The target was a bacterial PadR family transcriptional regulator.

Target sequence: MSPRRMEDVPEPGPLRSGEFLVLASLQRAPLHGYGISQAVRDRTSGRVRLRPGNLYRVLDRLLERGLIELADRKPARDRDDQRRTYYRLTPQGRRTLAMEAELLADVALEVISLSPAKA

Starting binder sequence: DENPEIKRYLFEDMELFLDVASKYAERFLAGEDTASIEAKLDAAEALQSEFVRIAVSPDRDMERLRELYDQAKAVLEAARED

Modelled complex:
């Protein structure tokens, strides 16, 4: 049985599981809020859904901590001229994501190494 | 013990992926064409997902893991040059 990586989290901690998942959702690309919510749901196979109120509270904390930043996308040349506001990782956000992922991977590999194999 | 080798591959891939993704983000926000780098990021993600699936399975195939790591690294290095 593989350990699951999702945590139930309402606790006061330095980096909550919702915060980790939002940072991870921005690993590949800047996203707007709807895109972040969808990426978290997809990455957790639906086990975690950040509803809009909770999502924006997480985003506000990450903004305040300097782990993400707002960015505007320049319009595509031959398209409708719609500006969208996106979130992206800052350099500190990338470092924090990498450090947390490293810790979680260490723990996960230890758990897997102690668990019996099952076909 | 194979965990140190698996961790090294994961961290090296993650660092390279984050470098390429930062380059992608700059082009994306500037409104530039990103199709080529996106395709390479997609390919790397698929390889990394398969790597993780095997790494957490009961019968880790280390030769397969090394192969997936080499393939993902090659794709990401090509994307970095894009």
């Amino acid at each position: 049985m593989s350990p699951r990586r999702m945590e139930d989290v309402p606790e006061p901690g330095p980096l909550r599981s919702g915060e980790f998942l939002v940072l991870a959702s921005l690993q590949r690309a800047p996203l707007h809020g709807y895109g972040i919510s969808q990426a978290v749901r997809d990455r957790t196979s639906g086990r975690v859904r950040l509803r809009p109120g909770n999502l924006y509270r997480v985003l506000d904390r990450l903004l305040e901590r300097g782990l993400i930043e707002l960015a505007d996308r320049k319009p595509a040349r031959d398209r409708d001229d719609q500006r969208r506001t996106y979130y992206r990782l800052t350099p500190q956000g990338r470092r924090t994501l990498a450090m947390e992922a490293e810790l979680l991977a260490d723990v996960a590999l230890e758990v897997i190494s102690l668990s019996p194999a099952k076909a | 013990d194979e965990n140190p080798e698996i961790k090294r591959y994961l961290f090296e891939d993650m660092e390279l992926f984050l470098d390429v993704a930062s380059k992608y983000a700059e082009r994306f926000l500037a409104g530039e064409d990103t199709a080529s780098i996106e395709a390479k990021l997609d390919a790397a993600e698929a390889l990394q997902s398969e790597f993780v699936r095997i790494a957490v399975s009961p019968d880790r195939d280390m030769e397969r893991l090394r192969e997936l790591y080499d393939q993902a690294k090659a794709v990401l290095e090509a994307a970095r040059e894009d």

All structures and outcomes below were computed rather than measured, and real binding may differ.

## Round 1

In terms of predicted binding, changing binder alanine 21 to glycine and serine 22 to alanine was a step backward from the starting design, which remained the template for further substitutions. Ala21 had rested against target Arg28, whereas Gly21 only grazed target Gln27 and Arg28. Ser22 had lightly touched target Arg88 and Arg94, and Ala22 settled against the latter. That added contact may not have offset the lost methyl group and the flexibility that glycine brings to a helix.

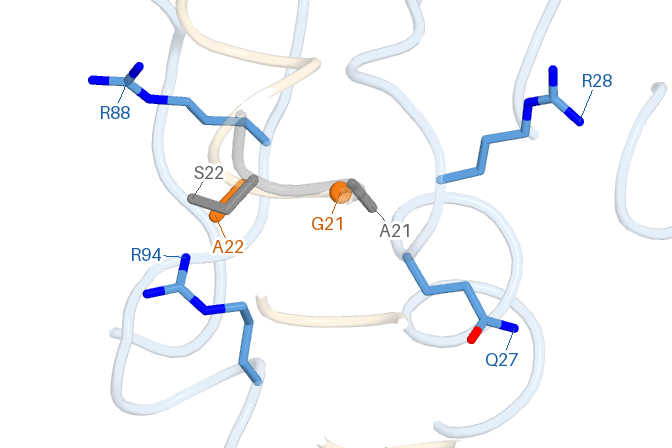
Alanine 21 to glycine and serine 22 to alanine, with old side chains in gray, new ones in orange, and target Gln27, Arg28, Arg88 and Arg94 in blue. Dashes in these pictures mark polar contacts in a single prediction; the discussion ignores those that don't recur across predictions.

## Round 2

When isoleucine 6 to phenylalanine and leucine 18 to methionine were applied to the binder, predicted binding fell sharply, and the template was kept. Both positions lay in the first helix, where Ile6 had packed against target Leu109 and Leu18 against target Gln27. The variant could not be placed reliably on the target, so its contacts offered no explanation.

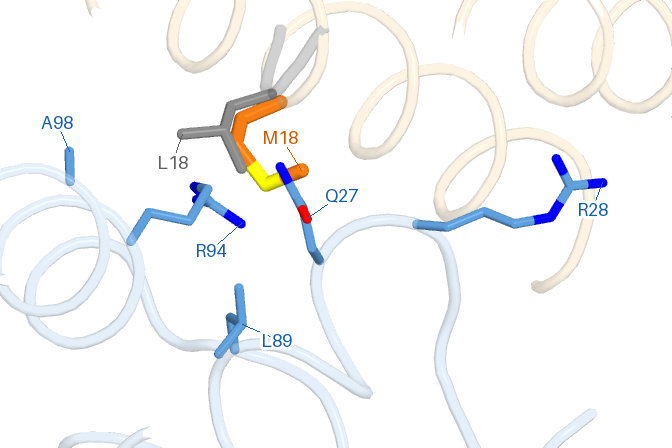
Leucine 18 to methionine, overlaid on the template's pose, near target Gln27, Arg94 and Ala98.

## Round 3

Binder leucine 18 to phenylalanine and arginine 60 to phenylalanine were evaluated together, and the predicted verdict was a large loss. Phe18 gave up leucine's contact with target Gln27, instead leaning on target Arg94 and hydrogen bonding to it through the binder backbone. Loop residue 60 exchanged faint contacts with target Leu109, Ile112 and Ser113 for one with target Lys118. The binder shifted, and its Lys7 no longer lay against target Asp106, suggesting that the original pose could not accommodate one or both rings.

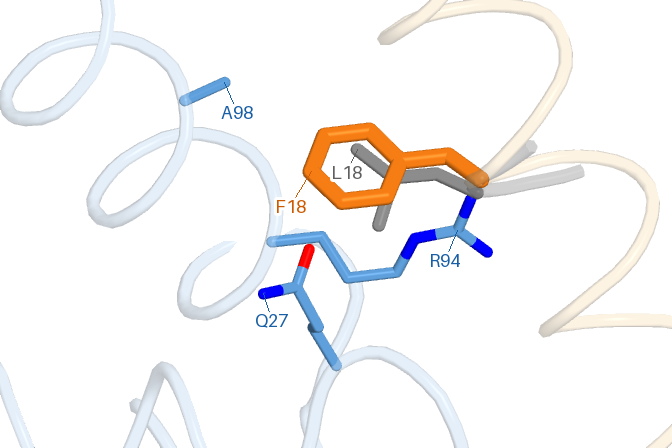
Leucine 18 to phenylalanine, with target Gln27, Arg94 and Ala98.

## Round 4

For modelled binding, changing binder tyrosine 24 to leucine and valine 56 to proline was a long step backward from the template. Tyr24 had rested on target Ala29, while Leu24 merely brushed target Arg28. Pro56 kept valine's contact with target Ile112 and also reached target Leu109, which binder Lys7 ceased to engage. Proline lacks a backbone amide hydrogen and may have distorted the second helix, although removing the tyrosine ring could equally have been responsible.

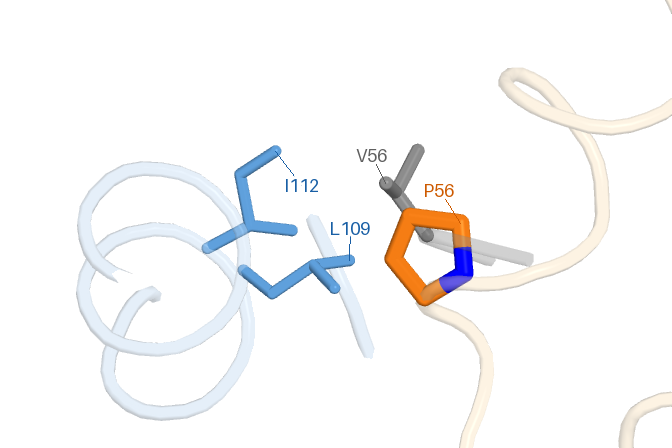
Valine 56 to proline, with the template overlaid on the new pose, beside target Leu109 and Ile112.

## Round 5

With serine 22 to phenylalanine and glutamate 38 to tyrosine applied to the binder, binding was expected to drop steeply. Ser22 had been at the fringe of target Arg88 and Arg94, and Glu38, in the second helix, at the fringe of target Arg28. No dependable pose emerged for the variant. There may have been too little room for aromatic rings beside these arginines.

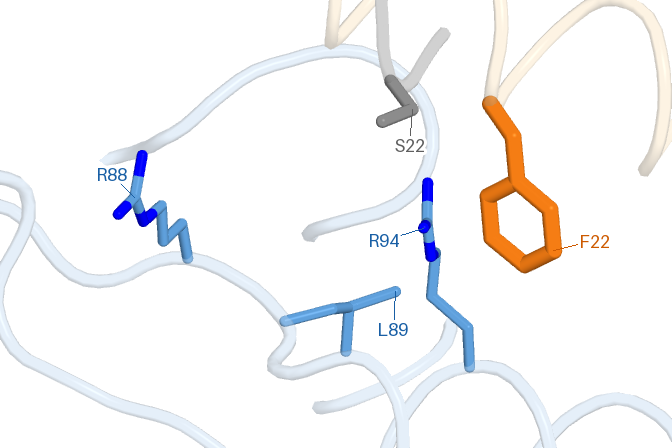
Serine 22 to phenylalanine, with target Arg88, Leu89 and Arg94.

## Round 6

Evaluation of binder glycine 31 to methionine and valine 56 to phenylalanine returned a large predicted loss. Gly31, in the loop after the first helix, had grazed target Lys74, and Val56 had made a hydrophobic contact with target Ile112. The variant's placement was uncertain. The loop may have needed glycine's backbone freedom, or phenylalanine may have been too large for the valine site.

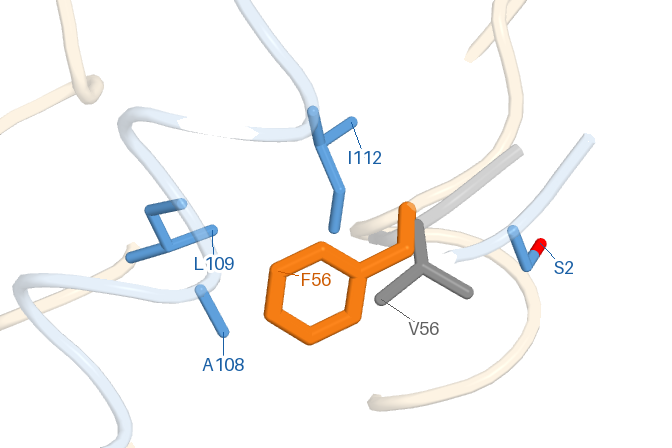
Valine 56 to phenylalanine, overlaid on the template's pose, near target Ala108, Leu109 and Ile112.

## Round 7

In terms of predicted binding, changing binder serine 22 to arginine and aspartate 42 to leucine was a major setback. Asp42, in the second helix, had formed a salt bridge with target Arg28 that leucine could not supply. Arg22 would also have brought positive charge toward target Arg88 and Arg94, which serine had only skimmed. Either could have mattered, but no reliable complex was available to inspect.

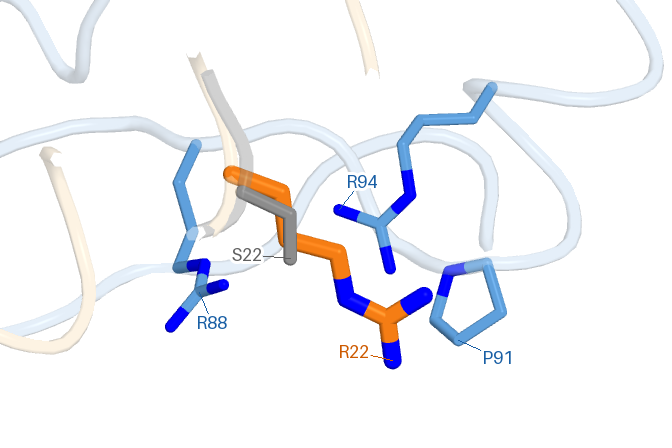
Serine 22 to arginine, overlaid on the template's pose, near target Arg88, Pro91 and Arg94.

## Round 8

When glutamate 26 to aspartate and glutamate 38 to serine were applied to the binder, predicted binding rose, and the variant became the template. Glu26, in the first helix, had made only marginal contact with target Arg88, whereas Asp26 formed a salt bridge with it. Glu38 had scarcely engaged target Arg28, whereas Ser38 hydrogen bonded to it through both backbone and side chain.

The shorter side chains apparently placed their polar groups at better distances from the arginines, even though position 38 lost its complementary charge. The contribution of each substitution was not isolated.

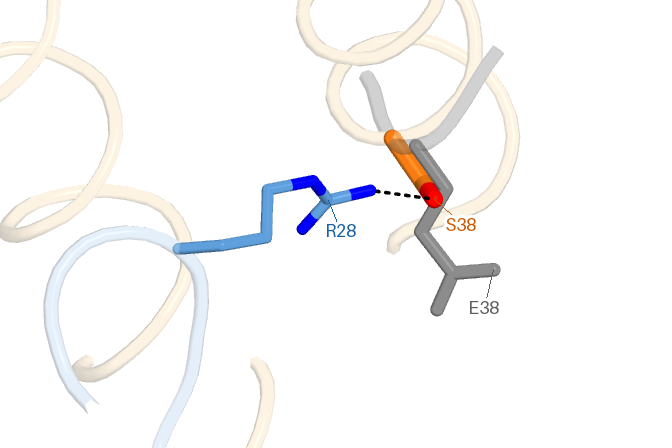
Glutamate 38 to serine, with target Arg28.

## Round 9

Binder isoleucine 6 to valine and glutamate 15 to histidine were evaluated together, and the predicted verdict was a gain, so both were carried into the template. Ile6 had no persistent target contact in the round 8 design, and Val6 made none either. Glu15 had also lacked a steady partner, but His15, in the middle of the first helix, hydrogen bonded to target Glu102. Nearby, binder Phe11 gained contact with target Ala105, and binder Met14 exchanged target Ala101 for Glu102.

Replacing an acid with a hydrogen bond donor plausibly suited this acidic part of the target helix, although an indirect contribution from Val6 could not be excluded.

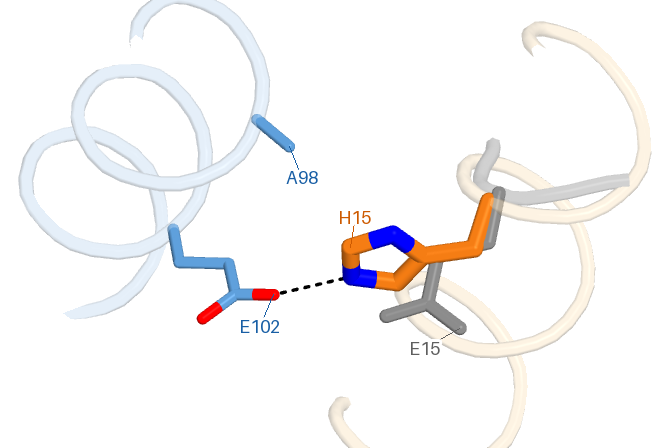
Glutamate 15 to histidine, with target Ala98 and Glu102.

## Round 10

For computed binding, changing binder phenylalanine 11 to lysine and serine 38 to glutamine was a step backward, and neither substitution was retained. Phe11 had lain across target Glu102 and Ala105, while Lys11 kept only the Glu102 contact, with no salt bridge despite the opposite charges. Gln38 lost serine's hydrogen bonds and just brushed target Arg28. This echoed the similarly long glutamate at that position and suggested that a short polar side chain fitted better.

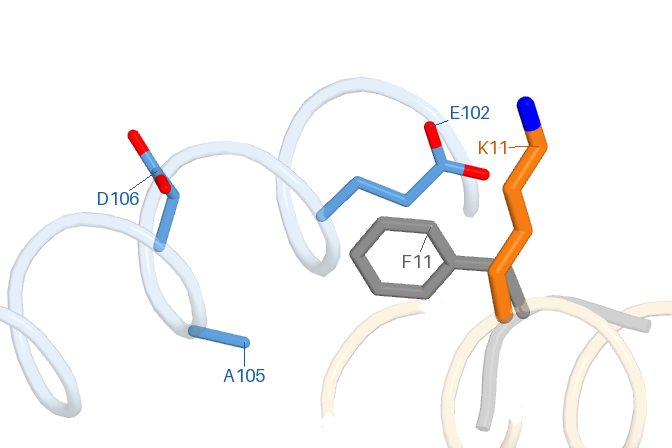
Phenylalanine 11 to lysine, with target Glu102, Ala105 and Asp106.

## Round 11

With alanine 30 to arginine and glutamate 45 to glutamine applied to the binder, predicted binding stayed about level, and the template was unchanged. Residue 30, at the end of the first helix, only grazed target Lys74 in either form. Glu45 had made a salt bridge with target Arg28, which dwindled to a glancing contact with Gln45. That bridge appeared dispensable here, perhaps because binder Ser38 and Asp42 remained available to the same arginine.

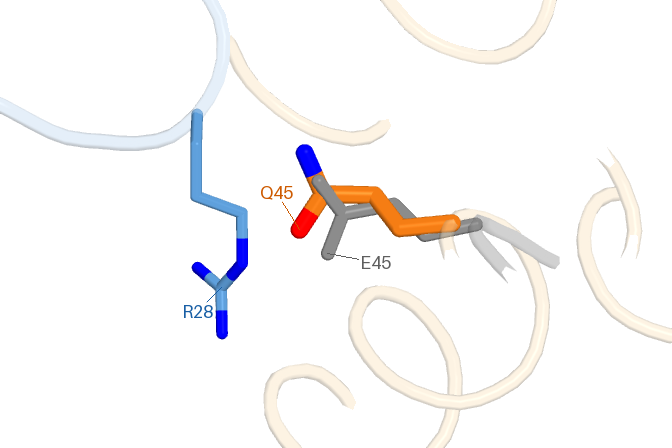
Glutamate 45 to glutamine, with target Arg28.

## Round 12

Evaluation of binder tyrosine 24 to arginine and leucine 29 to phenylalanine gave a large predicted loss. Tyr24 had covered target Ala29. Leu29 had nestled among target Pro30, Ala71, Arg73, Tyr86 and Arg88, its backbone hydrogen bonded to that of target Lys74. The variant had no trustworthy pose. Phenylalanine may have overfilled the leucine's niche, and Arg24 may have been repelled by target Arg28.

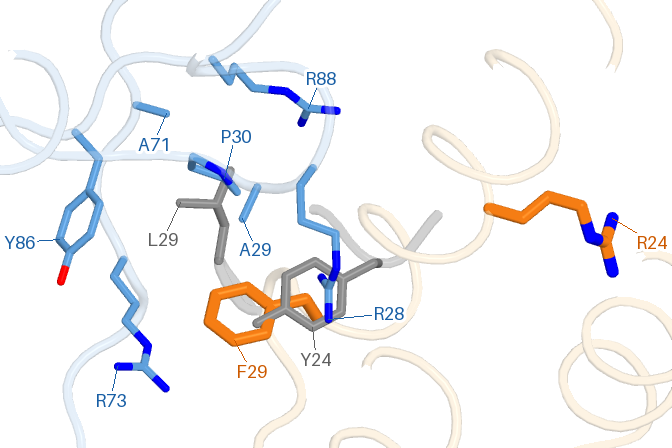
Leucine 29 to phenylalanine and tyrosine 24 to arginine, overlaid on the template's pose, near target Arg28, Ala29, Pro30, Ala71 and Tyr86.

## Round 13

In terms of modelled binding, changing binder serine 38 to glycine and leucine 41 to arginine left the variant far behind the template. Both original residues had held target Arg28, Ser38 by hydrogen bonding and Leu41 by packing. The new contacts could not be assigned with confidence, but removing a hydroxyl and adding a positive charge probably made the second helix less hospitable to that arginine.

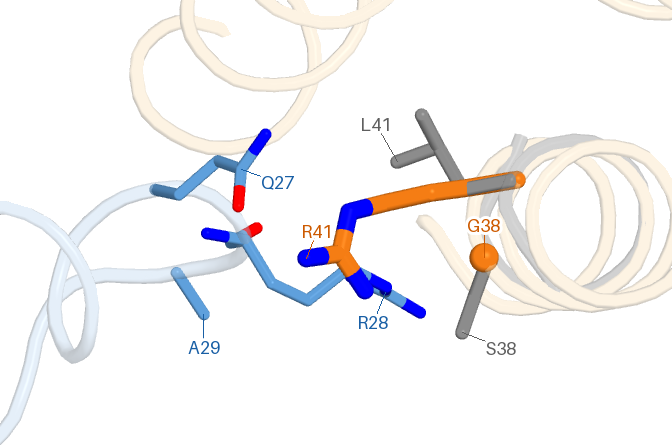
Leucine 41 to arginine and serine 38 to glycine, overlaid on the template's pose, near target Gln27, Arg28 and Ala29.

## Round 14

When leucine 29 to alanine and glutamate 45 to arginine were applied to the binder, expected binding declined markedly. No reliable arrangement of the complex was found. Alanine would presumably have underfilled the leucine's niche around target Pro30 and Tyr86. Arg45 replaced a salt bridge partner of target Arg28 with a like charge, a more drastic change than the neutral glutamine of round 11.

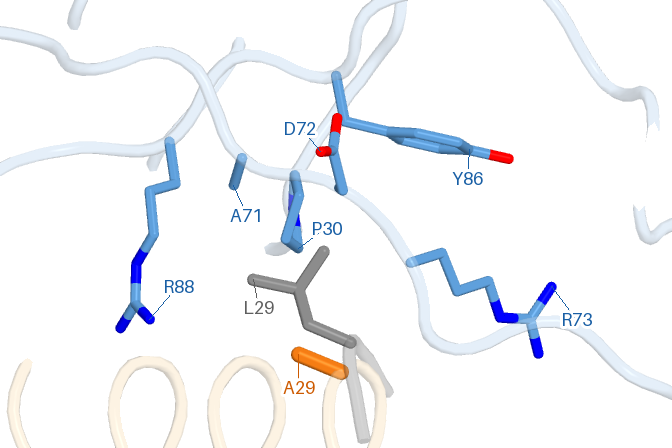
Leucine 29 to alanine, overlaid on the template's pose, near target Pro30, Ala71, Arg73, Tyr86 and Arg88.

## Round 15

Binder glycine 31 to methionine and glutamate 45 to glutamine were assessed together, and the computed verdict was a large loss. Gly31 had lightly touched target Lys74 and Glu45 had paired with target Arg28, but the variant could not be positioned with confidence. Gln45 had been tolerated in round 11, whereas Met31 had also accompanied a large loss in round 6. This pointed to the loop glycine as the more sensitive position, though it was never changed alone.

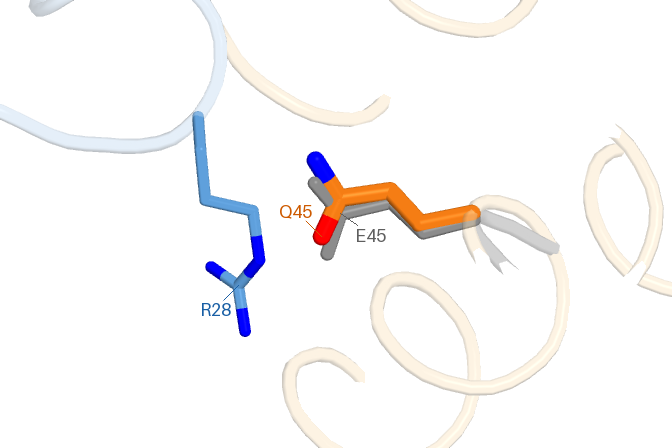
Glutamate 45 to glutamine, overlaid on the template's pose, beside target Arg28.

## Round 16

For predicted binding, changing binder alanine 25 to glycine and proline 58 to leucine was a large step backward. Ala25 had sat against target Pro30, and loop residue Pro58 had only skimmed target Ala117. The variant's pose was unresolved. Glycine removed a contacting methyl group, and both substitutions increased backbone freedom, which may have loosened the binder's fold.

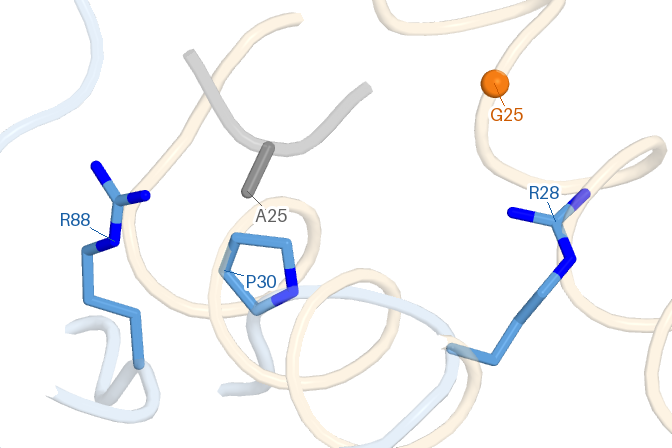
Alanine 25 to glycine, overlaid on the template's pose, near target Arg28, Pro30 and Arg88.

## Round 17

When binder alanine 21 to glycine and serine 22 to alanine were applied to the current template, predicted binding stayed roughly flat, and they were not adopted. Gly21 again reduced alanine's packing against target Arg28 to faint contacts with target Gln27 and Arg28. Ser22 by now both leaned on and hydrogen bonded to target Arg94, and Ala22 kept only the packing. The same pair had been a loss in round 1, and the contacts did not explain why this template tolerated it.

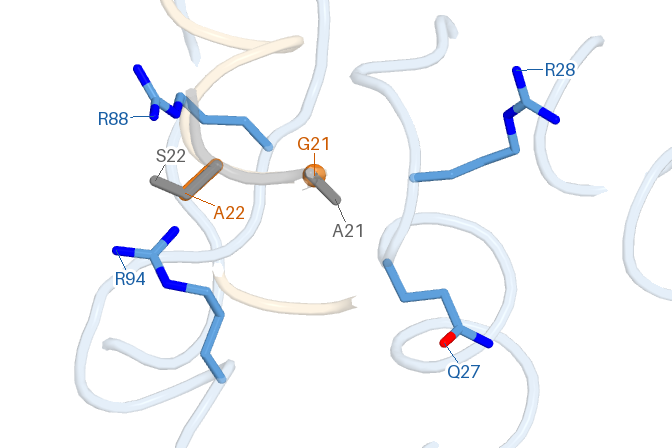
Serine 22 to alanine and alanine 21 to glycine, with target Gln27, Arg28, Arg88 and Arg94.

## Round 18

Evaluation of binder leucine 18 to tyrosine and tyrosine 24 to histidine returned a large predicted loss. Tyr18 abandoned leucine's contact with target Gln27, lay against target Arg94 and hydrogen bonded to the backbone of target Pro91. His24 kept the contact with target Ala29 and added a hydrogen bond to the backbone of target Arg28. The new polar contacts apparently did not compensate for the altered packing, which at position 18 resembled that of phenylalanine in round 3.

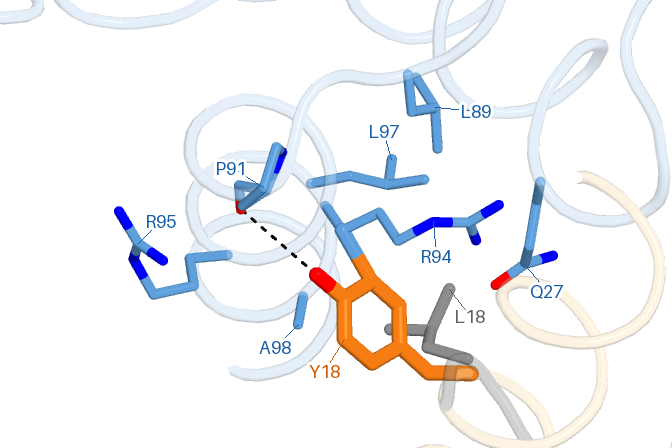
Leucine 18 to tyrosine, with target Gln27, Pro91, Arg94 and Ala98.

## Round 19

In terms of computed binding, changing binder histidine 15 to glutamate and leucine 18 to glutamine was a major step back from the template. His15 had hydrogen bonded to target Glu102, and Leu18 had rested against target Gln27. The variant yielded no dependable pose. Restoring an acid near target Glu102 may have caused repulsion, and glutamine may have been too polar for the leucine site.

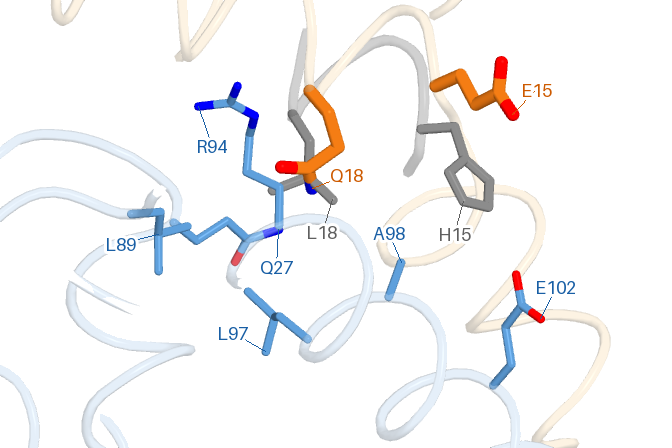
Leucine 18 to glutamine and histidine 15 to glutamate, overlaid on the template's pose, near target Gln27, Leu97, Ala98 and Glu102.

## Final design and predicted preferences

The best design was the template established in round 9. It carried isoleucine 6 to valine, glutamate 15 to histidine, glutamate 26 to aspartate and glutamate 38 to serine. Its predicted binding was far better than that of the starting design, and its interface was modelled with confidence.

Final binder sequence: DENPEVKRYLFEDMHLFLDVASKYADRFLAGEDTASISAKLDAAEALQSEFVRIAVSPDRDMERLRELYDQAKAVLEAARED

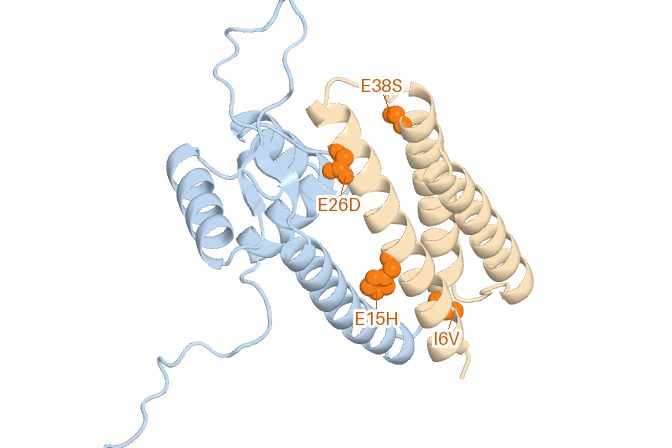
The whole final complex, with the target in pale blue, the binder in pale orange and the side chains that differ from the start as orange spheres.

The predictions favored a largely nonpolar face on the binder's first helix. Phe11 and Met14 lay along target Ala98, Glu102 and Ala105, while binder Phe17, Leu18, Ala21, Tyr24 and Ala25 covered the target stretch from Gln27 to Pro30. Binder Phe28 and Leu29 occupied the patch around target Pro30, Arg73 and Tyr86. At the other end, binder Asn3, Lys7 and Val56 met target Ser113, Asp106 and Ile112, respectively.

Around that face, the predictions favored polar groups matched to the target's charges in both chemistry and reach: histidine at binder position 15 for target Glu102, and aspartate at 26 for target Arg88. Target Arg28 was best accommodated by binder Ser38, Leu41, Asp42 and Glu45, although the last appeared able to lose its charge.

The predictions disfavored replacing binder Leu18, Tyr24, Leu29, Gly31 or Val56 with any of the residues tried, as well as bulky side chains at 22, long ones at 38, and added positive charge facing the target's arginines. Because every substitution was made as part of a pair, these preferences for individual positions remained inferences.